A binder for this MoaD/ThiS family protein from Archaea faces a chemically mixed site. Nonpolar side chains lie across the target's strands and loops, with charged and polar groups close beside them. Covering nonpolar surface is generally favorable, but burying a polar group costs energy unless a new partner replaces the water it loses. Here, a 91-residue minibinder has to balance these demands while fitting the shape of the surface.

The target sequence: MLKVKILFFTRLREIIGKKEEVIDLLPETKITINMILSILTKKYTNPFEEYIFNPKTRRIRGHLQFLINGKTVRSASEMEIELKDGDVLAILPPVGGG

The starting binder: VSRRRRARFAALRRAIRRLRRHLERKQRALPEKDPQLSYFIRVLANFGSSDYPIDTKMVRVFIVIAREDFRDDPELWDLLDRFERAFRALQ

Computed backbone of the complex, before any changes:
């Protein structure tokens, strides 16, 4: 199985109700950040979607930080970044958001 | 690389090492692995393994989250302050 772990912090942790999500996929599945966000949106619906996406532009909110294995992923175009088995995606809040 | 800049890098590496050591100790004291602690330890390992300039925004986000998650750990807060100061000295 291809396993990817998602970590939630601060407000997103409150919305989801847990610190982490494990996604199990068929071996050799191509999985990207956008695909993960789609899976989570279907599972957690409006509060998750509203936190991640700007409702007017439907783009990922520009102040969110995404890290793969603790390394910053810098742009929304990183939907091309393929995650591997055992990878950890952290979704971090904006800086200074009190 | 100047002597002053080498000293600042050394101070930063010490601050990172002390943070990692503290978090690893917290993790060992728990009956089960805490995924948030494991994540912070991994992030610090990435900082310590790179000669590349660390992202200022990432450092700030890391500190904010760590303080929120470990609000009841004043030693950690002191270590985070030292890390932030060491990081700023390189900017």
């Amino acid at each position: 199985m291809l396993k990817v772990k998602i970590l939630f912090f601060t407000r997103l942790r409150e919305i989801i109700g847990k610190k982490e999500e494990v996604i199990d996929l068929l071996p050799e599945t191509k999985i990207t950040i956008n695909m993960i966000l789609s899976i989570l949106t279907k599972k957690y619906t409006n509060p998750f979607e509203e936190y991640i996406f700007n409702p007017k532009t439907r783009r990922i909110r520009g102040h969110l930080q995404f890290l793969i294995n603790g390394k910053t992923v810098r742009s929304a175009s990183e939907m091309e970044i393929e995650l591997k088995d055992g990878d950890v995606l952290a979704i971090l809040p904006p800086v200074g958001g009190g | 690389v100047s002597r002053r800049r080498r000293a600042r890098f050394a101070a930063l590496r010490r601050a990172i090492r002390r943070l990692r050591r503290h978090l690893e100790r917290k993790q060992r004291a728990l009956p089960e692995k805490d995924p948030q602690l494991s994540y912070f330890i991994r992030v610090l390992a990435n900082f310590g393994s790179s000669d590349y300039p660390i992202d200022t925004k990432m450092v700030r986000v890391f500190i904010v989250i760590a303080r929120e998650d470990f609000r009841d750990d004043p030693e950690l807060w002191d270590l985070l302050d030292r890390f932030e100061r060491a990081f700023r000295a390189l900017q």

All structures are predictions, and every change in binding is a model's estimate from them, not a measurement. Each step mutates the reference, meaning the best binder so far.

## Step 1: P35Y and R42D

With P35Y and R42D, both in helix 2, the binder scores below the starting reference. Originally, Pro35 rests against the target's Glu20, and Arg42 hydrogen-bonds to the target's Asn69. The variant cannot be placed reliably on the target, so its contacts are unknown. Either the added ring or the short acid replacing a long hydrogen-bond donor could be responsible. Neither is kept.

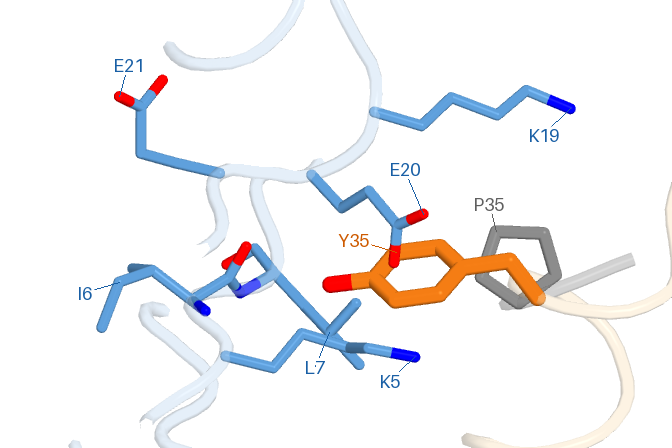
P35Y, with the variant overlaid on the earlier pose near target Lys5, Lys19 and Glu20; the old side chain is gray, the new one orange and target residues blue. Dashes in these pictures mark polar contacts in a single prediction; the discussion ignores those that don't recur across predictions.

## Step 2: Y39F and M58A

Combining Y39F in helix 2 with M58A in helix 3 gives a design that far outperforms the reference in silico. Tyr39 lies against the target's Leu7, Phe9, Leu67 and Ala90; Phe39 keeps these neighbors and also reaches Leu92. Removing the hydroxyl plausibly spares a polar group from burial in this nonpolar patch.

Meanwhile, Ala58 gives up methionine's contacts with target Leu67 and Leu92 and only grazes Gln65 and Thr72. Other contacts shift as well, including the loss of binder Phe40's contact with target Phe9. This step alone cannot divide the credit, and both mutations carry forward.

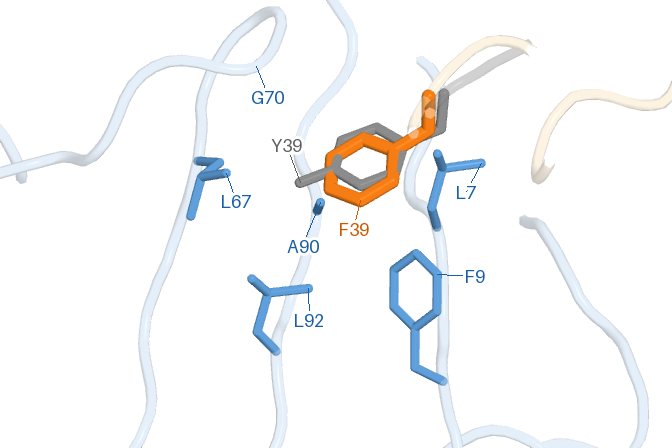
Y39F among target Leu7, Phe9, Leu67, Ala90 and Leu92.

## Step 3: R60S

The helix 3 mutation R60S scores about level with the reference. Both arginine and serine touch the target's Val95, which suggests that this contact needs neither a long side chain nor a positive charge. Arg60 stays.

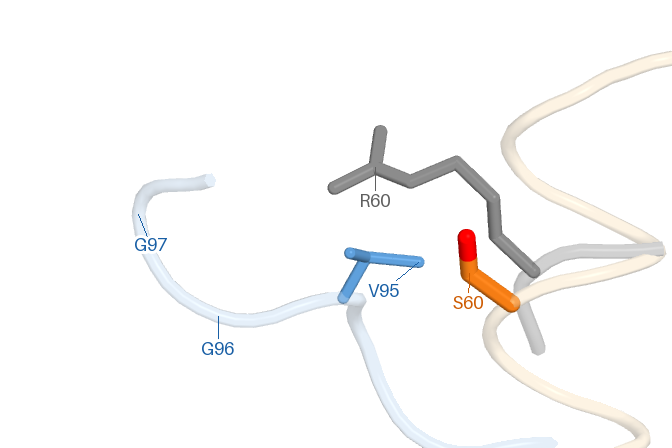
R60S beside target Val95, Gly96 and Gly97.

## Step 4: V61A

V61A, also in helix 3, scores above the reference and is adopted. Valine contacts the target's Leu92, Pro93 and Val95, whereas alanine meets only Leu92. One helical turn away, however, the binder's Ile65 regains a contact with target Leu92 that disappeared in step 2. The smaller side chain may let the helix settle more comfortably, so a residue can lose contacts while the design improves.

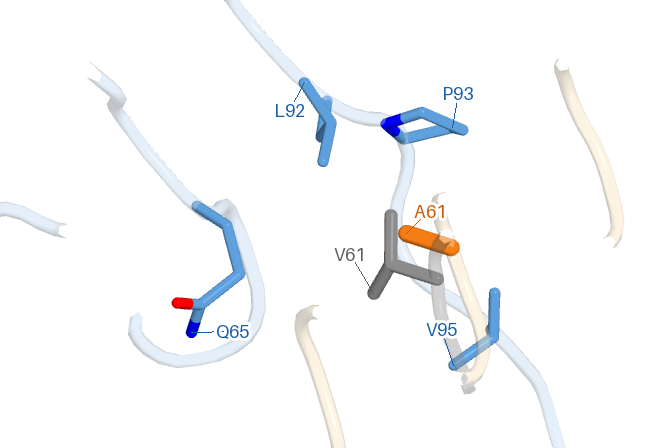
V61A with target Gln65, Leu92, Pro93 and Val95.

## Step 5: E68H

Further along helix 3, E68H roughly ties with the reference in silico. Histidine lies against the target's Thr10 just as glutamate does, so the negative charge appears dispensable. The reference keeps Glu68.

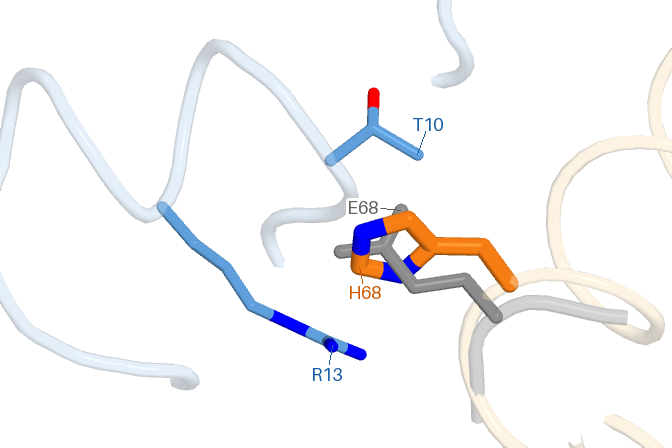
E68H near target Thr10 and Arg13.

## Step 6: R42F

R42F in helix 2 underperforms in silico and is dropped. Arg42 touches the target's Asn69 and hydrogen-bonds to its backbone. Phenylalanine preserves the touch but has no side-chain donor, and the binder's Asn46 also loses its bond to the backbone of target Gly70. Elsewhere, binder Asp34 gains a salt bridge to target Lys19, and binder Gln36 a bond to the backbone of target Phe8. These gains apparently fail to offset the hydrogen bonds lost along the target loop.

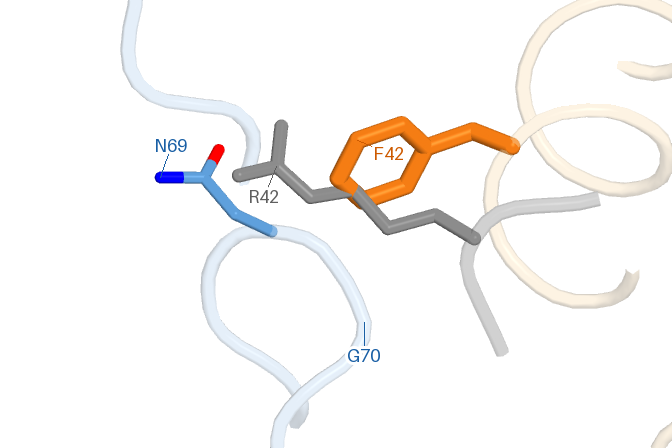
R42F next to target Asn69 and Gly70.

## Step 7: P53Y and I65M

The loop mutation P53Y, paired with I65M in helix 3, scores far below the reference. Pro53 only brushes the target's Arg74, while Ile65 nestles against its Phe9, Leu92 and Pro93. No dependable arrangement emerges for the variant, so contacts cannot explain the drop. Flexible methionine might fit less well than branched isoleucine, but the new tyrosine could also be at fault. Both are discarded.

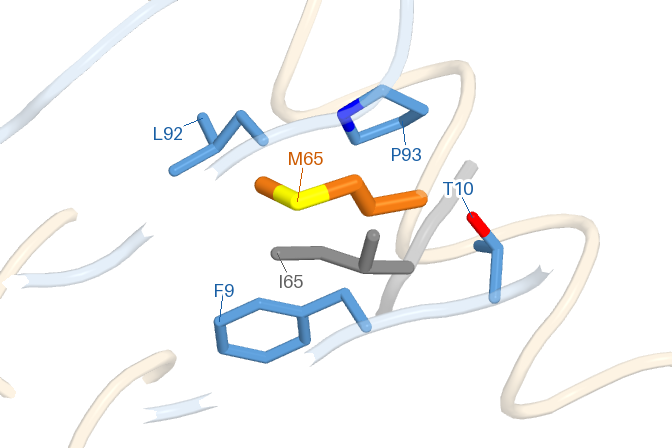
I65M with target Phe9, Thr10, Leu92 and Pro93.

## Step 8: Y52F and I65N

Together, Y52F in the loop and I65N in helix 3 underperform by a wide margin in silico. Tyr52 touches the target's Lys71 and hydrogen-bonds to both the backbone and side chain of its Thr72. Phe52 touches both residues but, lacking the hydroxyl, forms neither bond. Asn65 retains contact with target Pro93 and loses Phe9 and Leu92.

Either change could be costly: one removes a polar group that has partners, and the other brings an amide to a nonpolar surface. The reference is unchanged.

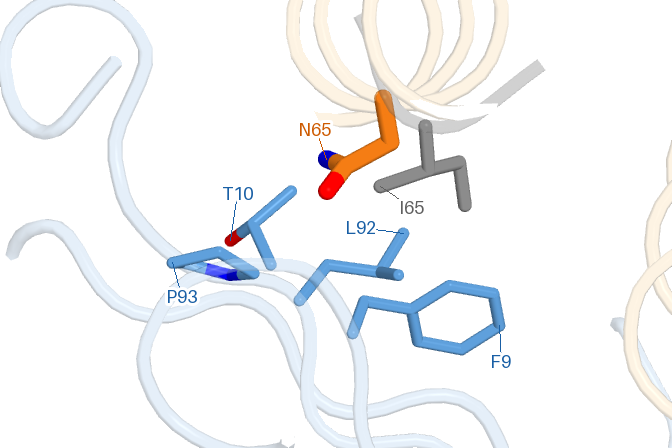
I65N facing target Phe9, Thr10, Leu92 and Pro93.

## Step 9: R42Y and N46Y

Placing tyrosines in helix 2 through R42Y and N46Y leaves the design scoring far below the reference. Arg42 and Asn46 hydrogen-bond to the target's backbone at Asn69 and Gly70, respectively. The variant's placement is too uncertain to show what replaces these bonds. Bulky rings may be unable to present their hydroxyls at the required distance and angle, and neither mutation is retained.

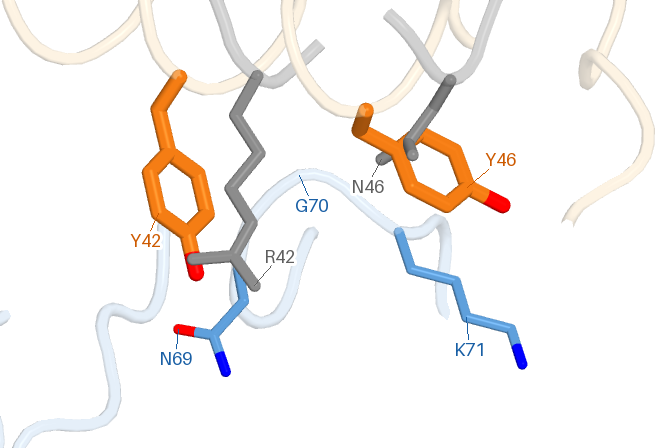
R42Y and N46Y alongside target Asn69, Gly70 and Lys71.

## Step 10: A61Y

In helix 3, A61Y heavily underperforms the reference in silico. Alanine sits against the target's Leu92, but tyrosine instead meets its Gln65, Pro94 and Val95. The binder's Ile65 also loses contact with target Pro93. As in step 4, the likely reading is that bulk at position 61 disturbs how the helix sits. Ala61 remains.

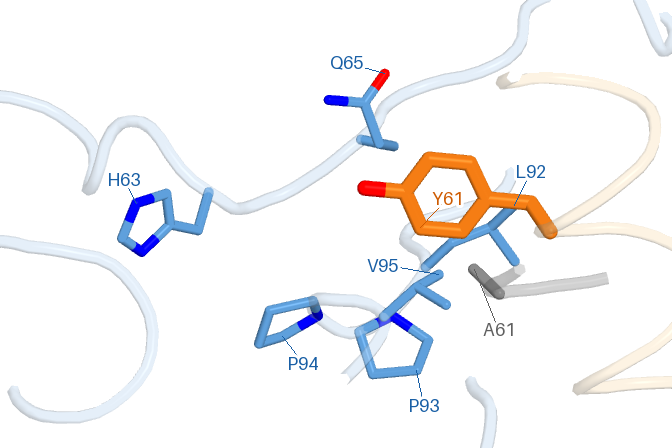
A61Y amid target Gln65, Leu92, Pro93, Pro94 and Val95.

## Step 11: Q36L and D69E

A design carrying Q36L in helix 2 and D69E in helix 3 scores on a par with the reference. Leu36 keeps glutamine's contact with target Phe9 but loses its hydrogen bonds to target Arg13 and the Lys19 backbone. Glu69 preserves aspartate's salt bridge to that arginine, while binder Phe39 loses contact with target Leu92. Glutamine's bonds therefore seem to add little, unless the mutations offset each other. Neither carries forward.

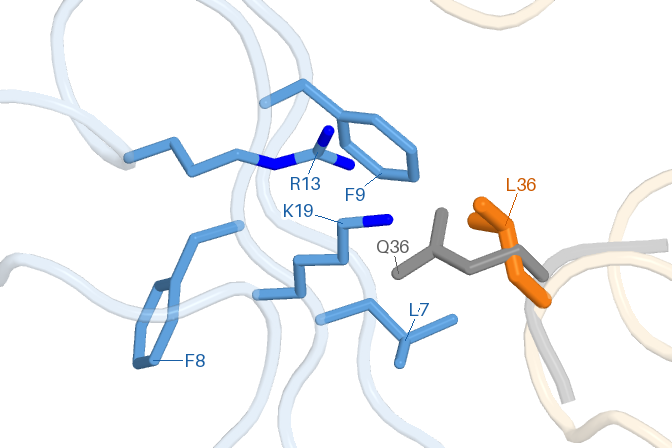
Q36L near target Phe9, Arg13 and Lys19.

## Step 12: F39Y

F39Y restores the original helix 2 residue and scores far below the reference. Phe39 contacts the target's Leu7, Phe9, Leu67, Ala90 and Leu92, whereas the tyrosine variant yields no trustworthy model of the complex. None of those target side chains can hydrogen-bond to a hydroxyl, a plausible reason for the penalty. This single mutation isolates the value of phenylalanine, at least with alanines at binder positions 58 and 61, and Phe39 stays.

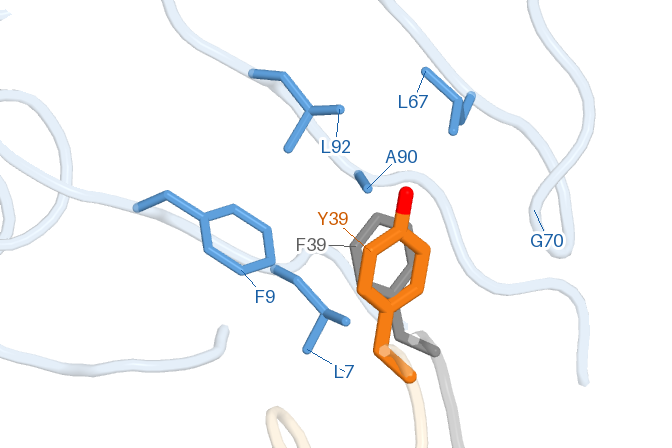
F39Y surrounded by target Leu7, Phe9, Leu67, Ala90 and Leu92.

## Step 13: P53N

The loop mutation P53N outperforms the reference in silico and carries forward. Proline makes only glancing contact with the target's Arg74, and asparagine has no consistent partner on the target. The binder's neighboring Tyr52 also loses contact with target Lys71. The contacts do not explain the gain, although removing proline's backbone constraint may let the loop relax.

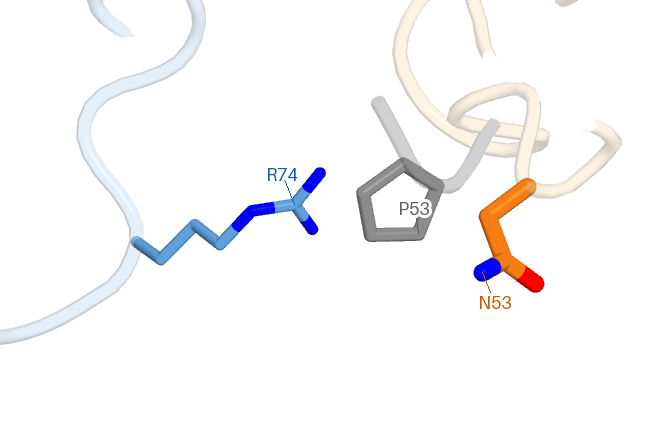
P53N in the vicinity of target Arg74.

## Step 14: P35V and Q36W

The adjacent helix 2 mutations P35V and Q36W score below the reference. Valine touches the target's Lys5, as proline does. Tryptophan trades glutamine's hydrogen bonds to target Arg13 and the Lys19 backbone for broad contact with those residues, Leu7 and Phe9. Binder Phe39 loses target Leu92, but that also happens in step 11 without a net penalty. The large ring may crowd the site, though valine cannot be ruled out. The pair is set aside.

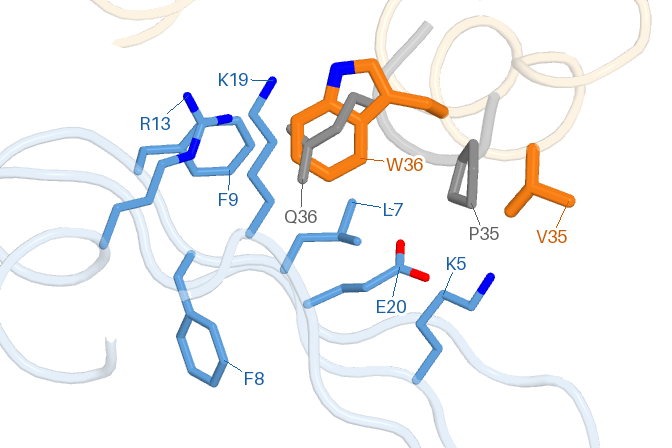
P35V and Q36W with target Lys5, Leu7, Phe9, Arg13 and Lys19.

## Step 15: P35S and Q36T

At the same positions, P35S and Q36T outperform the reference in silico. Ser35 keeps proline's contact with the target's Lys5 and adds hydrogen bonds to its Lys5 and Glu20. Thr36 gives up glutamine's hydrogen bonds and merely skims target Phe9, Arg13 and Lys19. A hydroxyl can both donate and accept, so serine seems well suited to the oppositely charged pair, but its effect is not isolated. Both mutations join the reference.

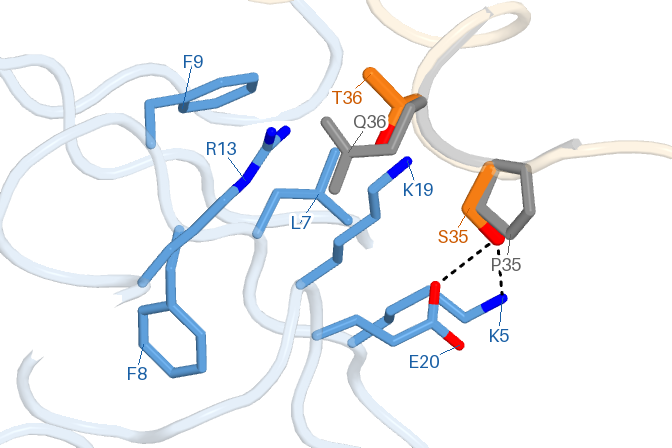
P35S and Q36T with target Lys5, Phe9, Arg13, Lys19 and Glu20.

## Step 16: N46D and A61L

N46D in helix 2 and A61L in helix 3 together score far below the reference. Asp46 forms a salt bridge with the target's Lys71 but loses asparagine's bond to the Gly70 backbone. Leu61 keeps alanine's contact with target Leu92 and adds Val95. Elsewhere, binder Asp55 loses its hydrogen bond to target Thr72, and the backbones of binder Lys57 and Ala58 lose theirs to target Gln65. Crowding at position 61 would agree with steps 4 and 10, although aspartate may contribute. Neither is kept.

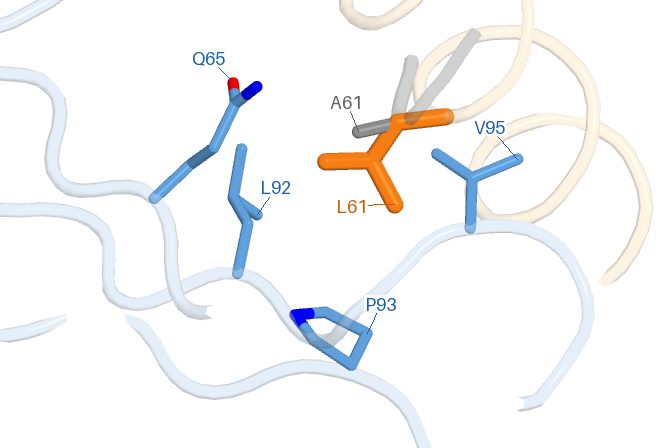
A61L beside target Gln65, Leu92, Pro93 and Val95.

## Step 17: V43L

With V43L in helix 2, the design scores about the same as the reference. Both side chains meet the target's Gly70. Binder Asn46 loses contact with target Lys71, and binder Ile65 with target Leu92, at no evident net cost. Val43 is retained.

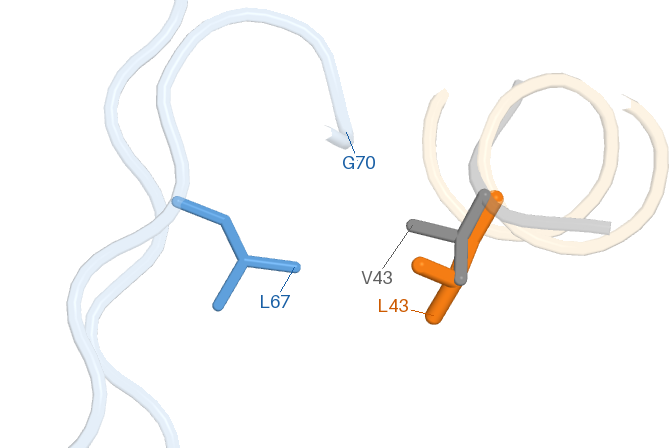
V43L near target Leu67 and Gly70.

## What the target asks of a binder

The best design comes from step 15. It carries P35S, Q36T, Y39F, P53N, M58A and V61A, scores far above the start, and has a confidently predicted interface.

Its sequence: VSRRRRARFAALRRAIRRLRRHLERKQRALPEKDSTLSFFIRVLANFGSSDYNIDTKAVRAFIVIAREDFRDDPELWDLLDRFERAFRALQ

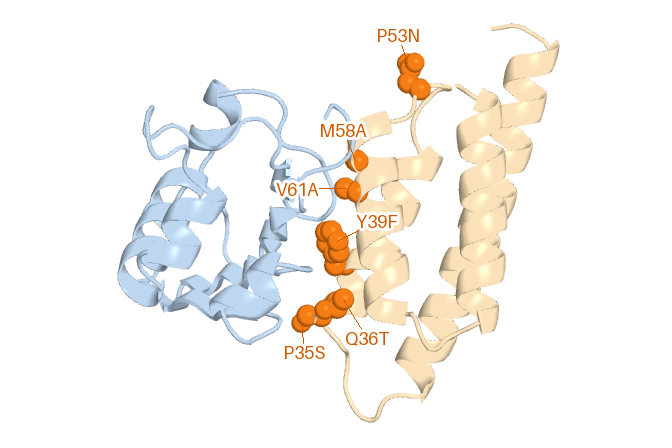
The final complex, with the target pale blue, the binder pale orange and side chains that differ from the start as orange spheres.

The predictions favor a closely fitted nonpolar center. The binder's Phe39 covers target Leu7, Phe9, Leu67, Ala90 and Leu92, and its Ile65 meets target Phe9, Leu92 and Pro93, though the case for isoleucine rests on paired mutations. Alanine is preferred at binder position 61 and also fits at 58, where the binder's backbone bonds to target Gln65.

Around this center, the favored design supplies polar partners: Ser35 for target Lys5 and Glu20, Arg42 for target Asn69, Asn46 for the backbone of target Gly70, Asp55 for target Thr72 and Arg74, and Asp69 for target Arg13. Binder positions 43, 60 and 68 tolerate the replacements tried, and position 53 does better with asparagine than proline.

The clearest things to avoid in the binder are tyrosine at 39, bulk at 61 and an aromatic ring at 42. Paired mutations also suggest caution with a large ring at 36 and with replacing Asn46, Tyr52 or Ile65.